# Editing a nanobody against a DUF6879 domain-containing protein

The target is a DUF6879 domain-containing protein from Nocardiopsaceae.

Target sequence: MREYLNDDDFTALFRSYRYTAWRLETRRYYGNVGEDKQFQEWLAGKDPGVEWLRPWLGMVREELAKGKRMERVRIVDNPPSDYLRWELWATPYNLAVGEDIRYLSRDHPIVAELPDEDFWIFDSRTLARFEFDGDDVAGIWLDDTPEAVVTALAARDAAWHHALTYTDYLAARVG

Starting nanobody, numbered sequentially rather than by an antibody scheme: DVQLQASGGGSVQAGGSLRLSCVASQNIDDFHFMGWYRQVPGSQRERVALIIRDSTIYAGSVEGRFTISRDNAKNSIYLQMNNLKPEDSAVYYCRALRRRSYWGQGTQVTVSS

Predicted complex (target, then binder):
Amino acid sequence: MREYLNDDDFTALFRSYRYTAWRLETRRYYGNVGEDKQFQEWLAGKDPGVEWLRPWLGMVREELAKGKRMERVRIVDNPPSDYLRWELWATPYNLAVGEDIRYLSRDHPIVAELPDEDFWIFDSRTLARFEFDGDDVAGIWLDDTPEAVVTALAARDAAWHHALTYTDYLAARVG
Amino acid sequence: DVQLQASGGGSVQAGGSLRLSCVASQNIDDFHFMGWYRQVPGSQRERVALIIRDSTIYAGSVEGRFTISRDNAKNSIYLQMNNLKPEDSAVYYCRALRRRSYWGQGTQVTVSS
């Protein structure tokens, strides 16, 4: 039997890892992550501000000031959806606190070799896997299965190797 | 199945110290998290101290006064509680997390003014 992490446990992972946190993002939309109102305001042409993102950015700033790294790859569609345009709008705020978020087209051949699931892996050892109900995160759980960890590390290497930096992705998209 | 045995609770005057122990039935290196939680009747359990690999996290209210530690040879974690205050009175539970949580039985800590 497995148990989903509560919010305190999930936050503790970010507060306690020593060296690296790495994320694969595979979903086209995330329905229940606390930003839906701001996304809708932004779609309507309003400035949602950044207060909704400030708690995350504050924590990340504090943790990365200790010399740790936080990195992500987002698997994305071409042409970009409105949700992806929203994510791209927000990305500079994440980069400003030291996150490294890179972008990999879903059409890239390597994506067929990646798991079709979201996860965080901390210090190349602690694997937090996401479960979804439709577009909503149903829960996040820790998987200590050696094969699952190795698979996640291989996915990290492959995705990171092929992903474009934010700046390079924007430049390529314009062309 | 994992068994956790918590002990070390008791009564103490404010300013005093207590040391809680939690013995696991298996190697404590197997767990992602181990920690101490406390509960006052009518409230939710709250995290007091957590050990994850080589890192520790404390609740703000106990930082500087409580120290979590582990002894792998004895499959145990400890909570050293110094400078105790009446608001530290609660039932204390140890927890170990792998794929699910395992909880010890509570041990009562009572701090009188």

All structures and binding changes here are computed predictions, not measurements.

## p.His32Tyr and p.Ser101Lys

In the starting nanobody, His32 of CDR1 rests against target Leu142 and Asp144, while Ser101 of CDR3 hydrogen-bonds to target Glu3 through backbone and side chain. With both replaced, computed binding drops sharply.

Tyr32 adds contact with target Thr126, but Lys101 loses the side-chain bond to Glu3, and binder Arg95 loses its salt bridge to that glutamate. The disruption there may outweigh the new contacts, though either edit could be responsible.

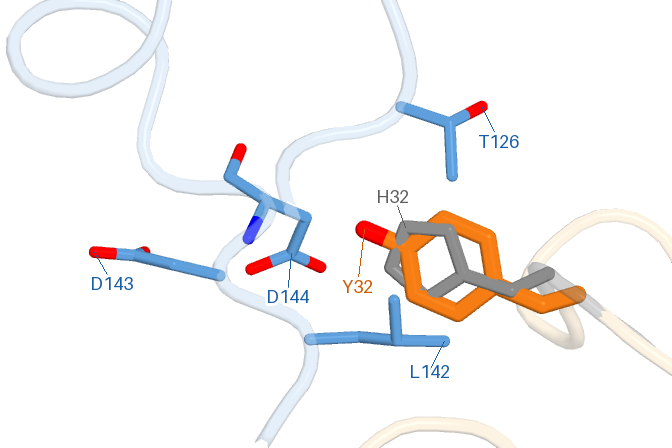
p.His32Tyr beside Thr126, Leu142 and Asp144, with the old side chain gray, the new one orange and target residues blue. In every panel, a dashed line is a polar contact in that particular model; only those that persist from model to model count as bonds in the text.

## p.Ile57Leu and p.Arg100Thr

Binder Ile57, in CDR2, lies on target Ala12, and Arg100, in CDR3, only grazes target Met1 and Glu3. Computed binding goes up, making this variant the parent, the design that subsequent edits build on.

Leu57 reaches target Arg15 as well as Ala12, while Thr100 remains peripheral. Leucine's branching may fit this helix better, but the two edits cannot be separated.

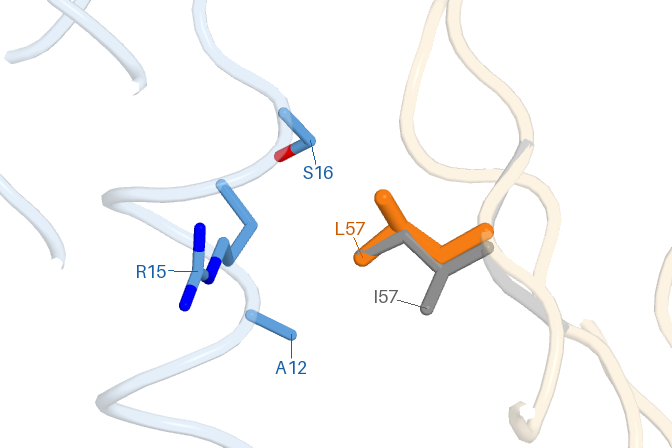
p.Ile57Leu with target Ala12, Arg15 and Ser16.

## p.Ser101Gln

This edit changes only binder Ser101, with its hydrogen bonds to target Glu3. Computed binding goes down, and the parent stays.

Glutamine keeps the backbone bond, but its side chain merely leans on Glu3, and binder Arg95 again loses its bridge there. The short hydroxyl probably bonds to the glutamate while leaving room for the arginine.

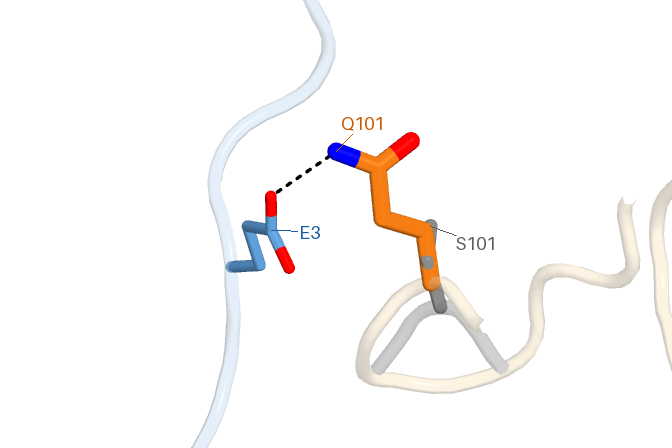
p.Ser101Gln with target Glu3.

## p.Ile52Leu

Binder Ile52, in CDR2, sits against target Ala12 and Ser16. Moving its branch point outward raises computed binding, and Leu52 is carried forward.

Leucine adds target Arg15 to those contacts. CDR1 also resettles: His32 trades target Leu142 for Leu13 and Thr126, and Phe33 trades Leu13 and Leu142 for Ala12. The gain likely reflects a better fit along the helix.

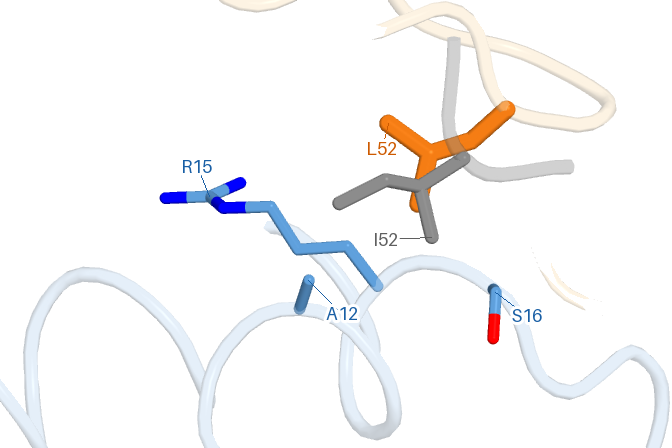
p.Ile52Leu with target Ala12, Arg15 and Ser16, the old binder superposed on the new pose.

## p.Ser55Tyr

In the parent, CDR2's Ser55 just brushes target Arg15. Tyrosine brings a large fall in computed binding and is dropped.

The ring covers target Arg15 and Ser16, but binder Leu52 loses Arg15, and His32 loses target Leu13 and Thr126. The added bulk seems to undo the arrangement that came with Leu52.

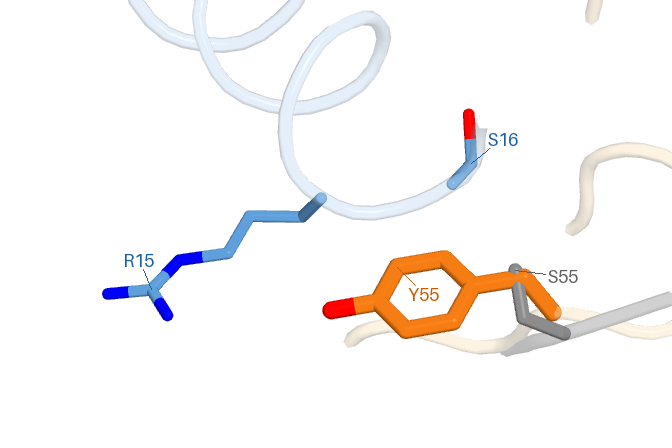
p.Ser55Tyr with target Arg15 and Ser16, the old binder superposed on the new pose.

## p.Leu52Gln and p.Leu57Tyr

Binder Leu52 touches target Ala12, Arg15 and Ser16, and Leu57 shares Arg15. Computed binding goes far down, so both leucines stay.

The variant cannot be placed reliably on the target, leaving no contacts to interpret. A long polar chain and a large ring may fit poorly against the helix, but that is conjecture.

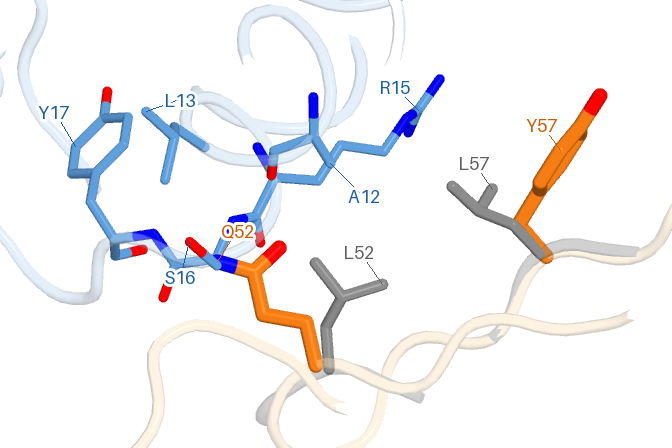
p.Leu52Gln and p.Leu57Tyr near target Ala12, Arg15 and Ser16, the variant superposed on the parent's pose.

## p.Leu52Thr and p.Arg53His

Next to Leu52 on the target helix, binder Arg53 lies against target Arg18, bringing like charges together. This pair lifts computed binding and gives the new parent.

Thr52 keeps target Arg15 and Ser16, His53 keeps Arg18, and binder Ser55 gains a hydrogen bond to target Lys66. Mostly neutral histidine plausibly relieves the repulsion, although the smaller threonine may contribute too.

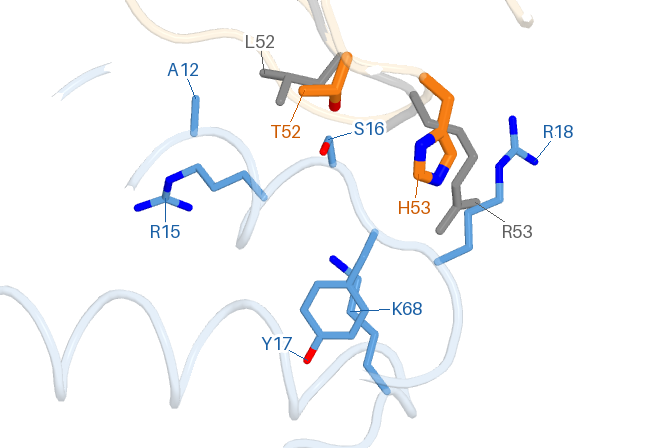
p.Leu52Thr and p.Arg53His with target Ala12, Arg15, Ser16 and Arg18.

## p.Phe33Asn

The ring of binder Phe33, in CDR1, lies over target Asp9 and Ala12. With asparagine, computed binding declines, so phenylalanine stays.

Asn33 hydrogen-bonds to Asp9 but leaves Ala12, and CDR2 loses its Ser55 bond to target Lys66 and its Leu57 contact with Arg15. The polar bond apparently cannot replace the ring's packing.

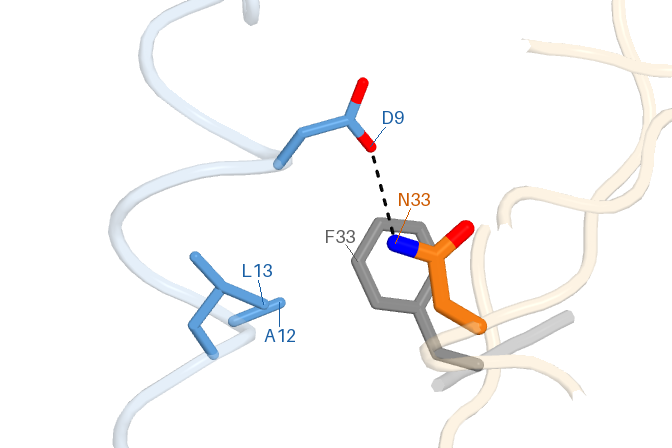
p.Phe33Asn with target Asp9, Ala12 and Leu13.

## p.Leu57Met and p.Ser101Arg

Binder Leu57 contacts target Arg15, and Ser101 holds target Glu3. Computed binding falls steeply, and neither edit is kept.

Met57 preserves the Arg15 contact. Arg101 forms salt bridges with target Glu3 and Asp9, yet binder Arg95 loses Glu3. The newcomer may simply compete for acids that are already paired, though methionine could share the blame.

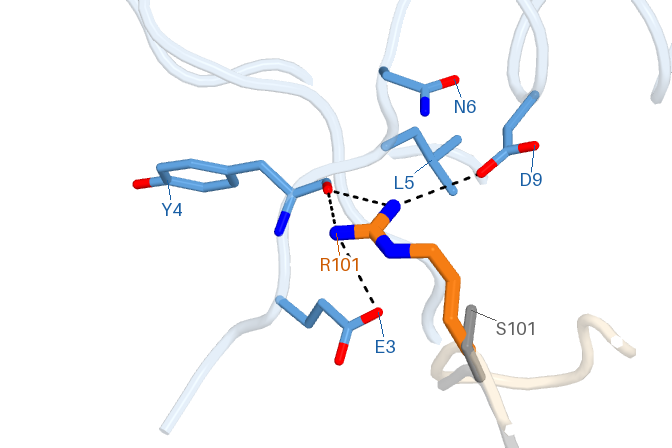
p.Ser101Arg with target Glu3, Tyr4 and Asp9.

## p.Asp29Glu and p.Arg95Leu

Binder Asp29, in CDR1, skims target Arg18, while Arg95, in CDR3, bridges target Glu3 and Asp9. The result is much lower computed binding, leaving the parent unchanged.

Glu29 finds no stable partner, Leu95 hardly reaches Asp9, and the pose shifts. Removing the positive charge between those acids is the likelier cause.

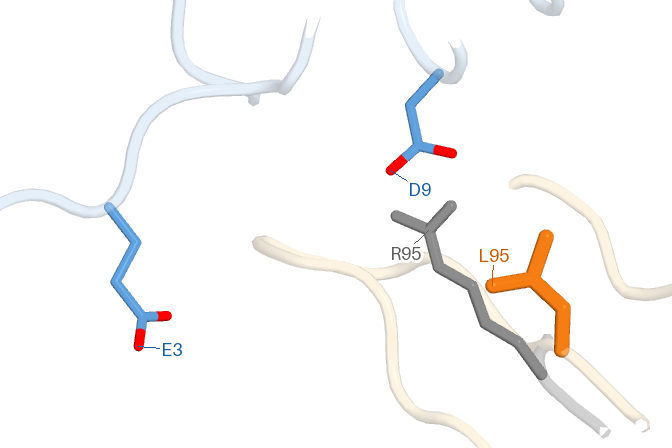
p.Arg95Leu with target Glu3 and Asp9.

## p.Asp29Val and p.Arg99Val

Here the lightly engaged Asp29 changes along with CDR3's Arg99, which lies against target Asp144 in a salt bridge. Computed binding goes down heavily, and the variant is discarded.

Val29 makes no lasting contact. Val99 still touches Asp144 but cannot pair with its charge, which probably explains much of the loss.

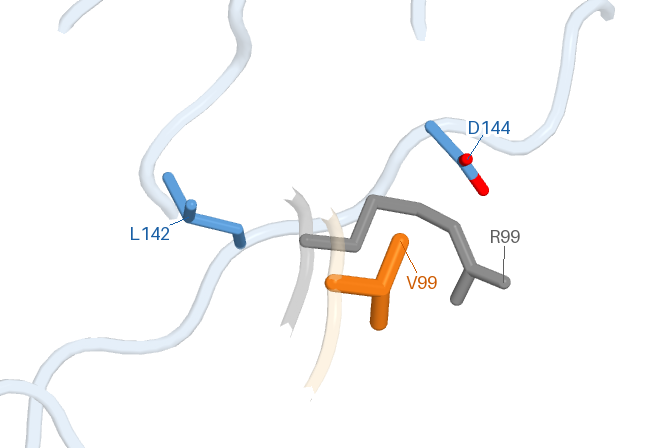
p.Arg99Val with target Leu142 and Asp144.

## p.Asp29Glu and p.Phe33Ser

Both edits fall in CDR1, where Asp29 is at the edge of target Arg18 and Phe33 covers target Asp9 and Ala12. A large drop in computed binding follows, and the parent stands.

Glu29 remains marginal, and Ser33 scarcely meets Asp9. As with Asn33, the contacts to target Lys66 from Ser55 and to Arg15 from Leu57 vanish, and Arg95 also loses target Glu3. This suggests that the ring helps seat the neighboring loops.

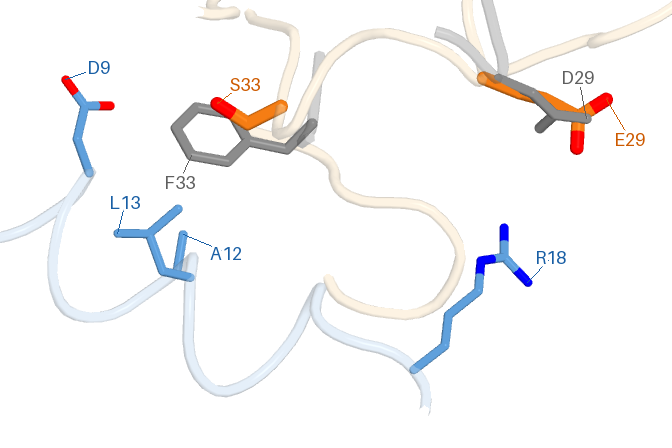
p.Phe33Ser and p.Asp29Glu with target Asp9, Ala12, Leu13 and Arg18.

## p.Thr52Val and p.Thr100Arg

Binder Thr52 contacts target Arg15 and Ser16, and Thr100 now rests on target Glu3. Computed binding decreases, so both threonines remain.

Val52 keeps only Ser16, Arg100 makes glancing contact with target Met1 and Glu3, and the pose moves. Valine is about threonine's size, so the hydroxyl may matter, but Arg100 could equally account for the result.

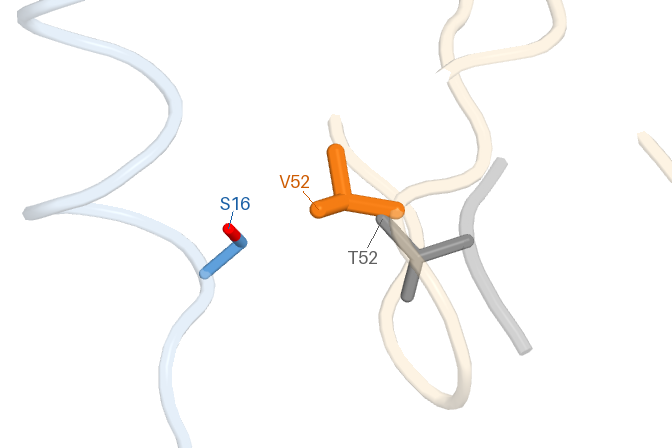
p.Thr52Val with target Ser16, the old binder superposed on the new pose.

## p.Ser55Arg and p.Ser101Gly

These binder serines both make hydrogen bonds, Ser55 to target Lys66 and Ser101 to target Glu3. Replacing them sends computed binding far down, and the parent is retained.

Arg55 gains a salt bridge to target Glu63 but sits near the positive Arg15 and Lys66. Gly101 disengages, and binder Arg95 loses Glu3. Repulsion and lost hydrogen bonds may both contribute.

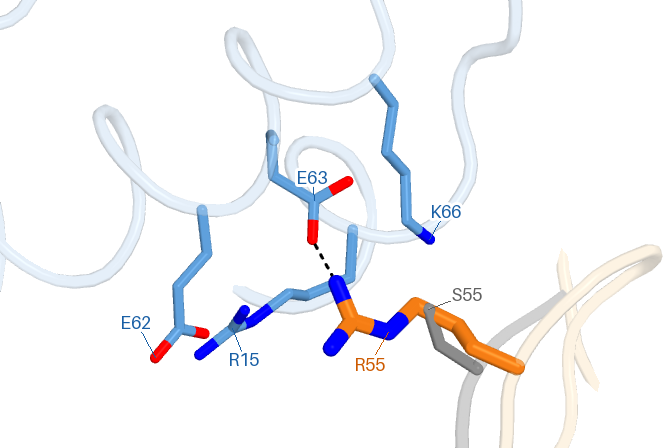
p.Ser55Arg with target Arg15, Glu63 and Lys66.

## p.His53Arg and p.Thr100Arg

Binder His53 lies against target Arg18 and Thr100 against target Glu3. Restoring both original arginines lowers computed binding, and they are not kept.

Each keeps its partner, but Arg53 brings back the like-charge pairing with Arg18. Repulsion is a reasonable explanation, although Arg100 also belongs to the less favored design in every comparison involving it.

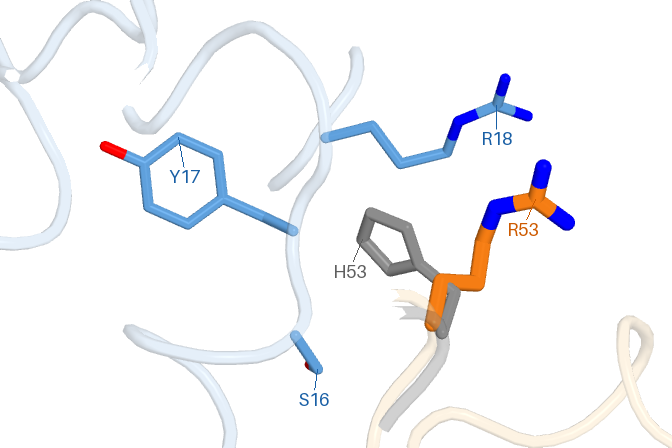
p.His53Arg with target Ser16, Tyr17 and Arg18.

## The resulting design

The best design is the variant that introduced p.Leu52Thr and p.Arg53His. Relative to the start it carries p.Ile52Thr, p.Arg53His, p.Ile57Leu and p.Arg100Thr. Its computed binding is far higher, and its interface is predicted with confidence.

Final sequence: DVQLQASGGGSVQAGGSLRLSCVASQNIDDFHFMGWYRQVPGSQRERVALITHDSTLYAGSVEGRFTISRDNAKNSIYLQMNNLKPEDSAVYYCRALRRTSYWGQGTQVTVSS

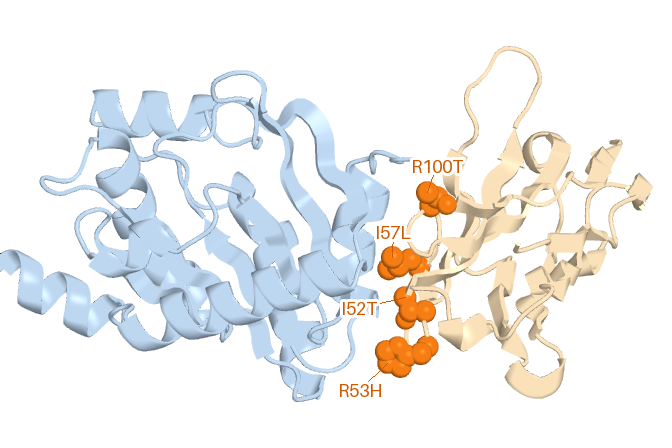
The final complex, with the target pale blue, the binder pale orange and side chains that differ from the start as orange spheres.

## What this target wants

On the target's acidic side, the predictions favor binder Arg95 bridging Glu3 and Asp9, Arg99 pairing with Asp144, and a small hydroxyl at position 101 bonding to Glu3. Every replacement of Ser101, longer or shorter, accompanies loss of the Arg95 bridge to Glu3 and lower computed binding. Threonine is preferred to arginine at position 100, though never tested alone.

Along the target helix, they favor an aromatic ring at binder position 33 over Asp9 and Ala12, with His32 against target Leu13 and Thr126. Modest side chains, binder Thr52 and Leu57, suit target Arg15 and Ser16.

Near the target's basic residues, they favor neutral or acidic partners: binder His53 beside Arg18, and Asp54 and Ser55 at Lys66. They argue against arginine at binder positions 53 and 55, bulk at 55, small polar replacements for Phe33, and hydrophobic replacements for Arg95 or Arg99. Much of this rests on paired edits, and the evidence from single edits is limited to Phe33, Ser55, Ser101 and leucine over isoleucine at position 52.